# Antibody Fv designs against SigE

The target is the chaperone SigE from Salmonella typhimurium.

Target sequence: MESLLNRLYDALGLDAPEDEPLLIIDDGIQVYFNESDHTLEMCCPFMPLPDDILTLQHFLRLNYTSAVTIGADADNTALVALYRLPQTSTEEEALTGFELFISNVKQLKEHYA

Starting Fv, numbered sequentially along each chain: VH: QVQLVQSGAEVKKPGSSVKVSCKASGGTSRLYADNWVRQAPGQGLEWMGGILSILGIKNYAQKFQGRVTITADKSTSTAYMELSSLRSEDTAVYYCARIDLGGSRSYNFMDVWGQGTTVTVSS VL: QSVLTQPPSASGTPGQRVTISCSGSSSNLRSSYMNWYQQLPGTAPKLLIYDNDKRPSGVPDRFSGSKSGTSASLAISGLQSEDEADYYCAARLRGKSVIVFGGGIKLTVL

Co-folded model of the target and the binder:
Amino acid sequence: MESLLNRLYDALGLDAPEDEPLLIIDDGIQVYFNESDHTLEMCCPFMPLPDDILTLQHFLRLNYTSAVTIGADADNTALVALYRLPQTSTEEEALTGFELFISNVKQLKEHYA
Amino acid sequence: QVQLVQSGAEVKKPGSSVKVSCKASGGTSRLYADNWVRQAPGQGLEWMGGILSILGIKNYAQKFQGRVTITADKSTSTAYMELSSLRSEDTAVYYCARIDLGGSRSYNFMDVWGQGTTVTVSS
Amino acid sequence: QSVLTQPPSASGTPGQRVTISCSGSSSNLRSSYMNWYQQLPGTAPKLLIYDNDKRPSGVPDRFSGSKSGTSASLAISGLQSEDEADYYCAARLRGKSVIVFGGGIKLTVL
């Protein structure tokens, strides 16, 4: 069965993904894709990782209402937005999820970065 | 619901360039691709390329690679197609057409077309 | 040479059923969606059938599409004089960023 990432790229009219799947969109938004047996993950770093606890707690609380997950990257250099879909998702669900992800990342960058 | 209005007819000399504009109004979709299709007199439709709105990714038919440049200006809701090194064989009607991905799935069909722009290349 | 091949012309009489064919030469078309465009003389093309067999709002149900493998058909039942037009099949090649059109078929209503 073709992976969800391949189906998303096809739905967007893009050539099949090659090496490190990365889409660069307007305003410098870089979307990284990671796949496992079960999930497709979209990831976008949107600001440097804050070093004060009050700001970090604010972002933790935002996860209660945010449509995307806000976390730190593995190297503790950036706040990242994350969105995960099951590999069993439809192409329509992947497109909707991608549009939702981009919209939310743009809002995060506009408000906090 | 979305309407595409193209720039007016052009007469060009061989070796020059032409830039055709396509202004969109009335649409609400954020995810779409604006495509360019030409039709020489008495001939069929020929896809030239397109641009994916939110990503800015451009795809060109191999035949036009190196001669065509497709761009978009989000602030004016206008897409552009520029064809360089014009030859008499480039005489055609040039259409812009939109694929709307927001309500439908996939980069698949062009549901809205501009009125066409006639480009005549003659000495 | 052509990825999508259509006969150059077809004809029918009013009230009859006509079937217009489109043959694909690329295996990428097996999983692609076929679309059909109608072009009346002197006008821009108009979407007639999308995703193999679906009609946009405003297209009469006497137009129908089908696809099998890499080949597709457009059927017009109850043929009318205003159906005289050029008809194009088109598809995006699956896994590619390339859109292809058939050569078009001129339908004459006798």

All structures and binding outcomes here are computed, and none has been measured.

## Design 1

The starting Fv, the first reference, receives VH leucine 55 to arginine, VH asparagine 59 to leucine and VL serine 97 to histidine. Leu55 packs against target Ile25 and Phe98, Asn59 grazes target Gly13, and Ser97 hydrogen-bonds to target Asp15.

Predicted affinity is lower, and the mutations are dropped. No reliable pose emerges, though a charge may suit that hydrophobic patch poorly.

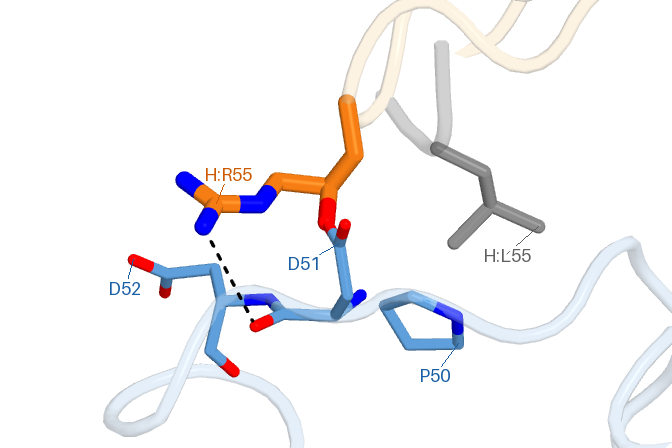
VH leucine 55 (gray) to arginine (orange), with target Pro50, Asp51 and Asp52 (blue) and the old binder overlaid on the new pose. These views use one predicted model apiece and draw its polar contacts as dashes; only those that persist from model to model count as bonds in the text.

## Design 2

VH serine 53 goes to proline, leucine 101 to phenylalanine and glycine 103 to lysine. Ser53 grazes target Asp26, Leu101 brushes target Ala11, Leu12 and Leu95, and Gly103 has no stable contact.

The set is computed to be unfavorable and is discarded. With the pose uncertain, the contacts offer no explanation.

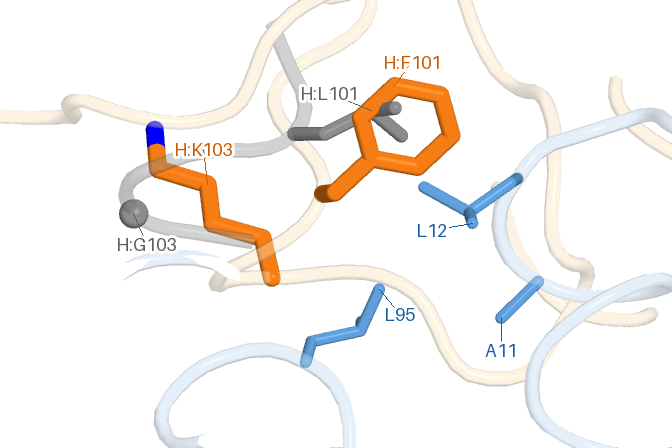
VH leucine 101 to phenylalanine and glycine 103 to lysine, with target Ala11, Leu12 and Leu95.

## Design 3

The mutations are VH isoleucine 54 to aspartate, VH tyrosine 107 to methionine and VL arginine 92 to asparagine. Ile54 skims target Asp26 and Lys106. Tyr107 shares a backbone hydrogen bond with target Ala11 and lies against Leu12 and Gly13, while Arg92 salt-bridges target Asp10.

Predicted affinity decreases, so the reference stands. The binding mode is unresolved, but losing the arginine's charge could contribute.

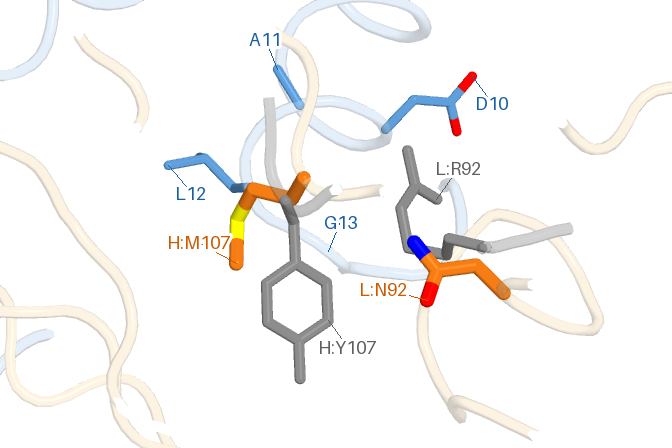
VH tyrosine 107 to methionine and VL arginine 92 to asparagine, with target Asp10 through Gly13.

## Design 4

VH takes isoleucine 57 to lysine, lysine 58 to isoleucine, serine 104 to proline and arginine 105 to glycine. Ile57 rests on target Leu14 and Arg105 brushes target Leu95; the others lack steady partners.

This design is set aside with lower predicted affinity and no dependable pose. Lysine may be a poor neighbor for nonpolar target Leu14.

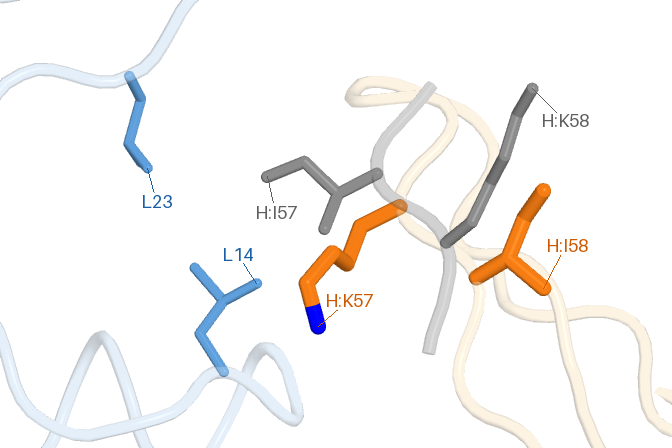
VH isoleucine 57 to lysine and lysine 58 to isoleucine, with target Leu14 and Leu23.

## Design 5

VH leucine 31 goes to threonine, VH arginine 105 to glutamine and VL arginine 94 to lysine. Both original VH residues graze target Leu95, while Arg94 salt-bridges target Glu2, Asp10 and Glu91.

Predicted affinity is about the same, and the reference stays. VL Lys94 keeps those bridges, suggesting that either cation serves. VH Thr31 hydrogen-bonds to target Glu99, without net benefit to the design.

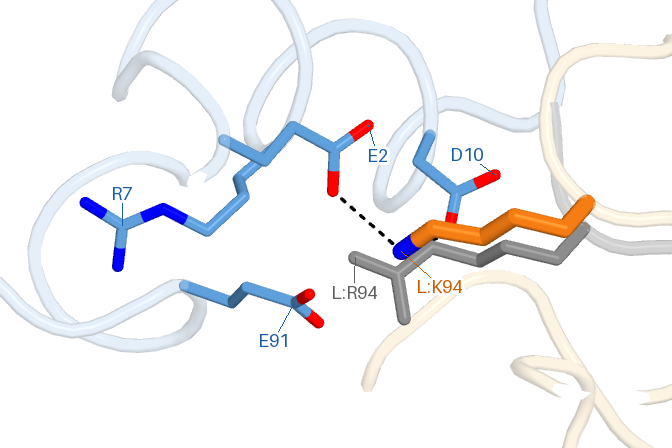
VL arginine 94 to lysine, with target Glu2, Asp10 and Glu91.

## Design 6

VH leucine 55 and tyrosine 107 both go to isoleucine, VL arginine 92 to histidine and VL lysine 96 to tryptophan. On the target, Leu55 meets Ile25 and Phe98, Tyr107 covers Leu12 and Gly13, Arg92 pairs with Asp10, and Lys96 skims Gly13 through Asp15.

The combination is computed to be unfavorable and is dropped. Its placement is uncertain; beta-branched side chains or the lost arginine charge might be responsible.

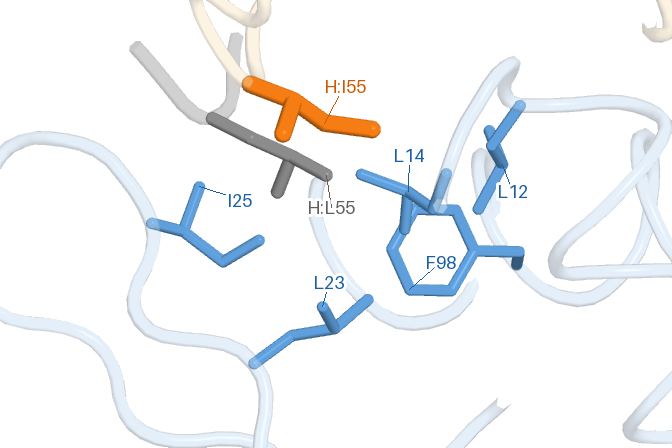
VH leucine 55 to isoleucine, with target Leu12, Ile25 and Phe98.

## Design 7

VH serine 104 and arginine 105 both go to glycine, and VL leucine 93 to glutamate. Only Arg105 reaches the target, lightly, at Leu95.

Predicted affinity increases, making this the reference. VH Gly104 and Gly105 merely brush target Glu92 and Leu95, so contacts do not explain the gain. A more flexible CDR-H3 is one possibility.

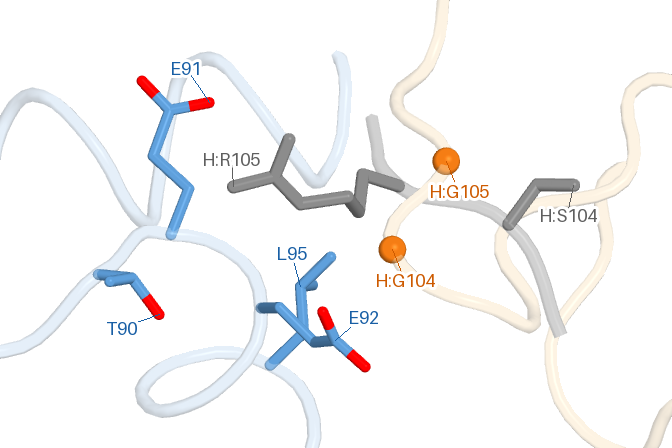
VH serine 104 and arginine 105 to glycine, with target Glu91, Glu92 and Leu95.

## Design 8

VH asparagine 59 and serine 106 both go to leucine, and VL arginine 92 to asparagine. Asn59 and Ser106 graze target Gly13 and Ala11 respectively, and Arg92 salt-bridges target Asp10.

Predicted affinity is much lower, leaving design 7 in place. No pose is trustworthy, but removing VL Arg92 is again a suspect.

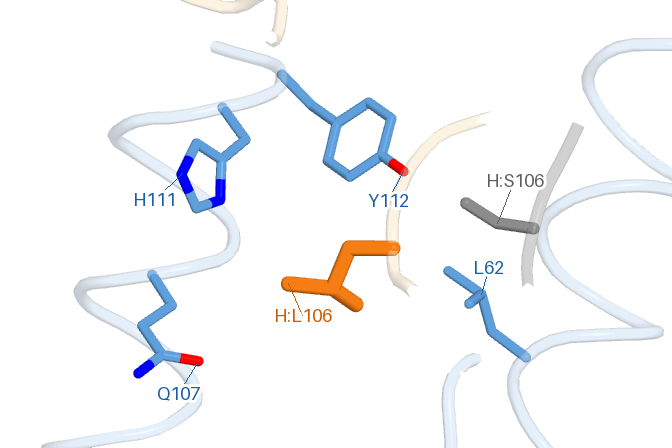
VH serine 106 to leucine, with target Leu62, Gln107, His111 and Tyr112 and the old binder overlaid on the new pose.

## Design 9

VH receives leucine 31 to valine, leucine 55 to methionine, glycine 103 to asparagine and glycine 104 to histidine. Leu55 sits against target Phe98, Leu31 skims target Leu95 and Glu99, and both glycines brush target Glu92.

The set is computed to be strongly unfavorable and is discarded. The complex is poorly defined, though larger residues may crowd the glycine-rich loop.

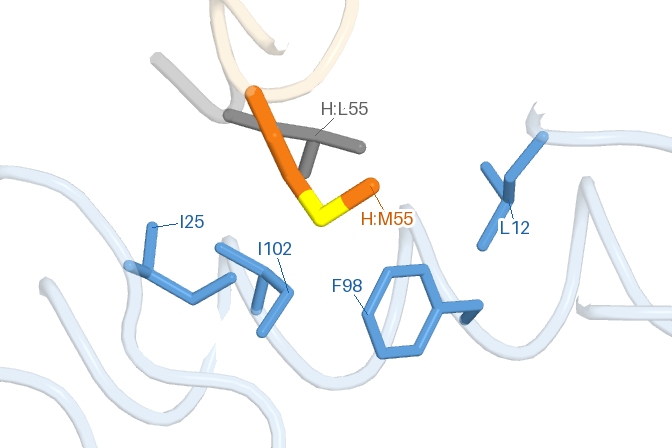
VH leucine 55 to methionine, with target Ile25, Phe98 and Ile102.

## Design 10

VH tyrosine 107 goes to phenylalanine, VL glycine 95 to arginine and VL lysine 96 to glycine. Tyr107 lies along target Ala11 through Gly13, the Gly95 backbone hydrogen-bonds to target Asp10 and Ala16, and Lys96 grazes the intervening target loop.

Predicted affinity decreases sharply, and the reference holds. Without a reliable structure, the lost hydroxyl cannot be separated from the CDR-L3 changes.

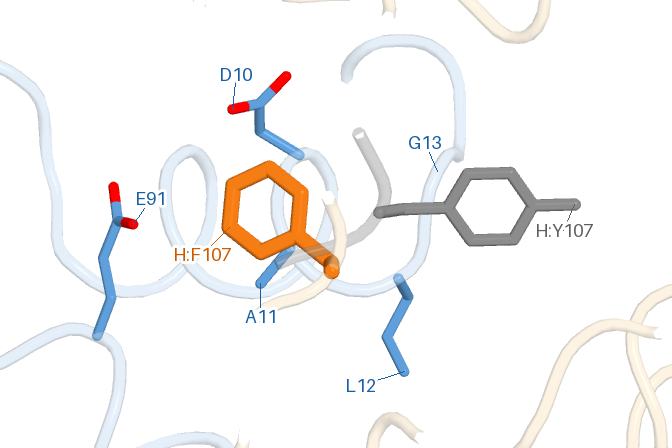
VH tyrosine 107 to phenylalanine, with target Ala11, Leu12 and Gly13.

## Design 11

The mutations are VH isoleucine 54 to glutamate, VH leucine 55 to phenylalanine and VL serine 97 to leucine. Ile54 skims target Asp26 and Lys106, Leu55 meets target Phe98, and Ser97 hydrogen-bonds to target Asp15.

Predicted affinity hardly moves, so none is kept. VH Phe55 nestles among target Leu12, Ile25, Phe98 and Ile102, suggesting room for a ring. VL Leu97 retains the backbone bond to target Asp15 but lacks serine's hydroxyl, possibly offsetting the added packing.

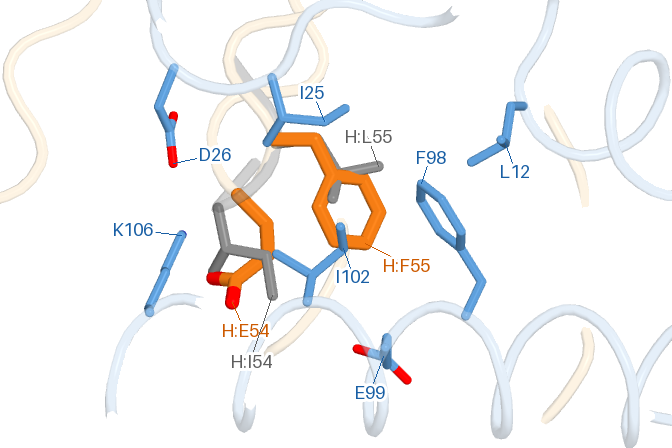
VH isoleucine 54 to glutamate and leucine 55 to phenylalanine, with target Ile25, Phe98 and Lys106.

## Design 12

VH serine 106 goes to phenylalanine and tyrosine 107 to arginine, with VL arginine 92 to asparagine and glycine 95 to methionine. All the original residues touch the target stretch from Asp10 to Gly13, Ser106 only lightly.

Far lower predicted affinity rules this design out. Its pose is doubtful, but so many changes could disrupt the hydrogen bonds along that stretch.

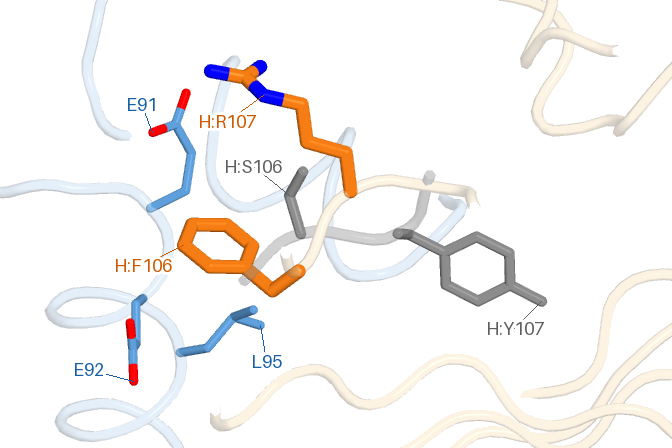
VH serine 106 to phenylalanine and tyrosine 107 to arginine, with target Glu91, Glu92 and Leu95 and the old binder overlaid on the new pose.

## Design 13

VH leucine 52 goes to isoleucine, VL arginine 94 to tyrosine and VL glycine 95 to lysine. Leu52 rests on target Leu12, Arg94 bridges target Glu2, Asp10 and Glu91, and Gly95 hydrogen-bonds to target Asp10 and Ala16.

The set is computed to be roughly neutral and is not retained. VH Ile52 keeps its packing, while target Glu2 gains a hydrogen bond from VL Tyr94 and a salt bridge from VL Lys95. The relocated charge may compensate for the arginine.

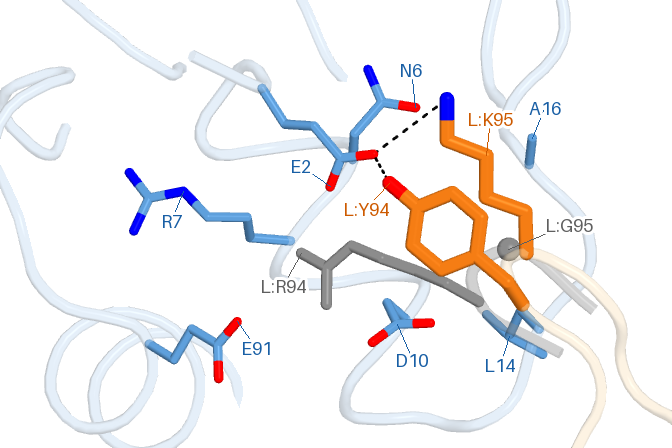
VL arginine 94 to tyrosine and glycine 95 to lysine, with target Glu2, Asp10 and Ala16.

## Design 14

VH glycine 103 goes to alanine, and VL glycine 95 and lysine 96 both to arginine. Gly103 brushes target Glu92, Gly95 bonds to target Asp10 and Ala16, and Lys96 skims target Gly13 through Asp15.

Predicted affinity is essentially unchanged, and design 7 remains the reference. VL Arg95 salt-bridges target Glu2 and Asp10, and VL Arg96 target Asp15. VH Tyr107 loses its hold on target Ala11 through Gly13, perhaps cancelling those gains.

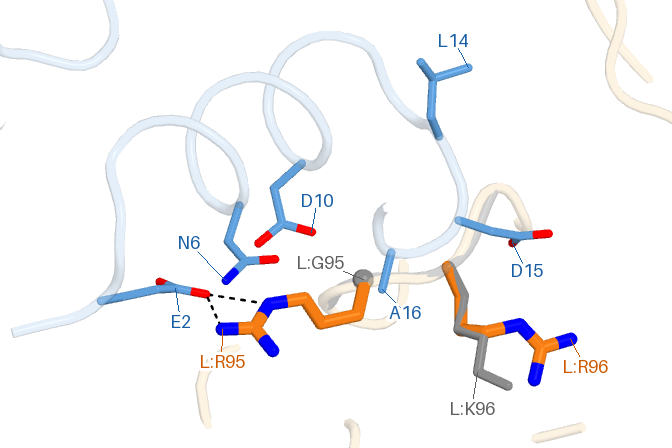
VL glycine 95 and lysine 96 to arginine, with target Glu2, Asp10 and Asp15.

## Design 15

VH takes arginine 30 to isoleucine and leucine 101 to phenylalanine; VL takes arginine 30 to glycine and serine 31 to aspartate. VH Arg30 grazes target Glu99 and Ser103, and Leu101 target Ala11 and Leu95. The VL pair has no steady contact.

Predicted affinity is higher, and this becomes the reference. VH Ile30 packs against target Glu99, Ile102 and Ser103, with a backbone hydrogen bond to Glu99, while VH Phe101 covers target Leu12 and Leu95. This packing probably outweighs losses such as VH Leu55 leaving target Phe98. Phe101 also appears in design 2, so its companions evidently matter.

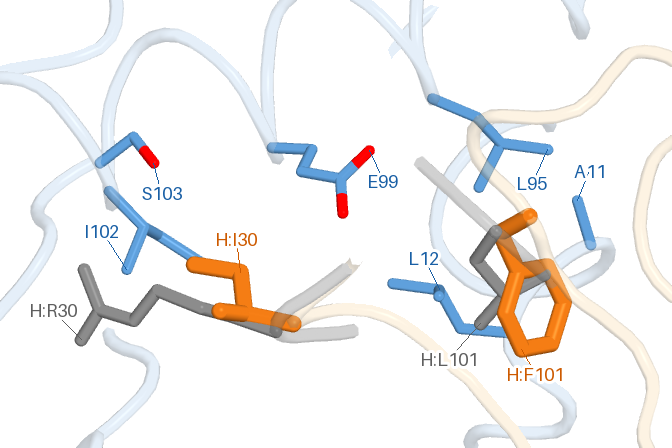
VH arginine 30 to isoleucine and leucine 101 to phenylalanine, with target Leu12, Leu95, Glu99 and Ile102 and the old binder overlaid on the new pose.

## Design 16

VH glycine 103 goes to proline, VL leucine 29 to isoleucine and VL methionine 34 to phenylalanine. None of the original residues contacts the target steadily.

Predicted affinity increases greatly, and the mutations are kept. VH Pro103 only brushes target Thr96 and Glu99. Elsewhere, VL Tyr33 gains target Asp10 and Ala11, VH Tyr107 gains target Glu92, and VL Arg92 loses its salt bridge. The effect may be indirect, with proline stiffening CDR-H3 and the VL mutations repositioning CDR-L1.

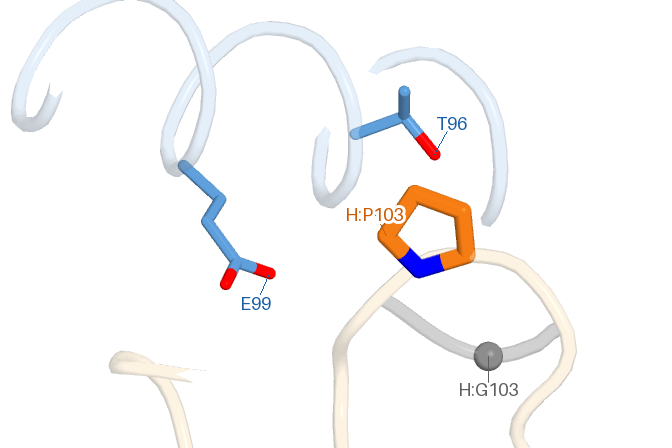
VH glycine 103 to proline, with target Thr96 and Glu99.

## What the predictions favor

Design 16 is the best overall, with far higher predicted affinity than the start. It combines the mutations of designs 7, 15 and 16.

Final sequence: VH: QVQLVQSGAEVKKPGSSVKVSCKASGGTSILYADNWVRQAPGQGLEWMGGILSILGIKNYAQKFQGRVTITADKSTSTAYMELSSLRSEDTAVYYCARIDFGPGGSYNFMDVWGQGTTVTVSS VL: QSVLTQPPSASGTPGQRVTISCSGSSSNIGDSYFNWYQQLPGTAPKLLIYDNDKRPSGVPDRFSGSKSGTSASLAISGLQSEDEADYYCAARERGKSVIVFGGGIKLTVL

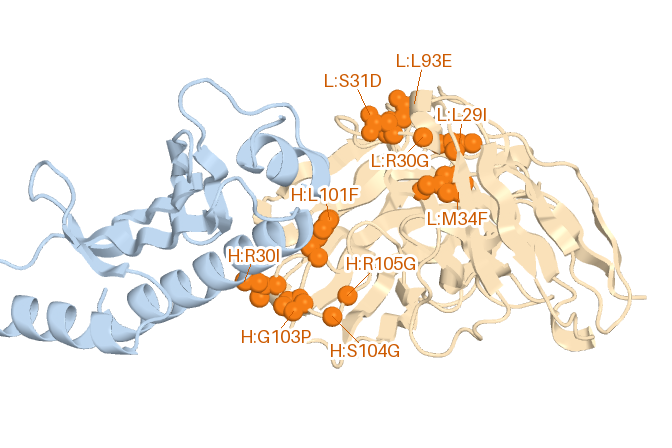
The final complex, with SigE pale blue, the Fv pale orange and mutated side chains as orange spheres.

The predictions favor hydrophobic VH side chains over the target's nonpolar surface. VH Ile30 and Ile54 meet target Ile102; VH Leu31, Leu52 and Phe101 surround target Leu12; and VH Leu55 covers target Leu14, Leu23 and Ile25.

The surrounding acids suit hydrogen-bond donors and cations. VH Ser29 bonds to target Glu99, VH Lys74 pairs with target Asp26, and VL Tyr33 and Arg94 engage target Asp10 and Glu91. VL Arg92 bonds to the target backbone at Asp10 and Ala11. Loop shape also seems important, with Pro-Gly-Gly favored at VH 103 to 105.

The predictions argue against replacing VH Tyr107 or VL Arg92, since every design that does so fares worse, and more tentatively against charges at VH 55 or 57. Extra CDR-L3 salt bridges bring no net predicted gain. Because no mutation is tested alone, each of these preferences remains an inference.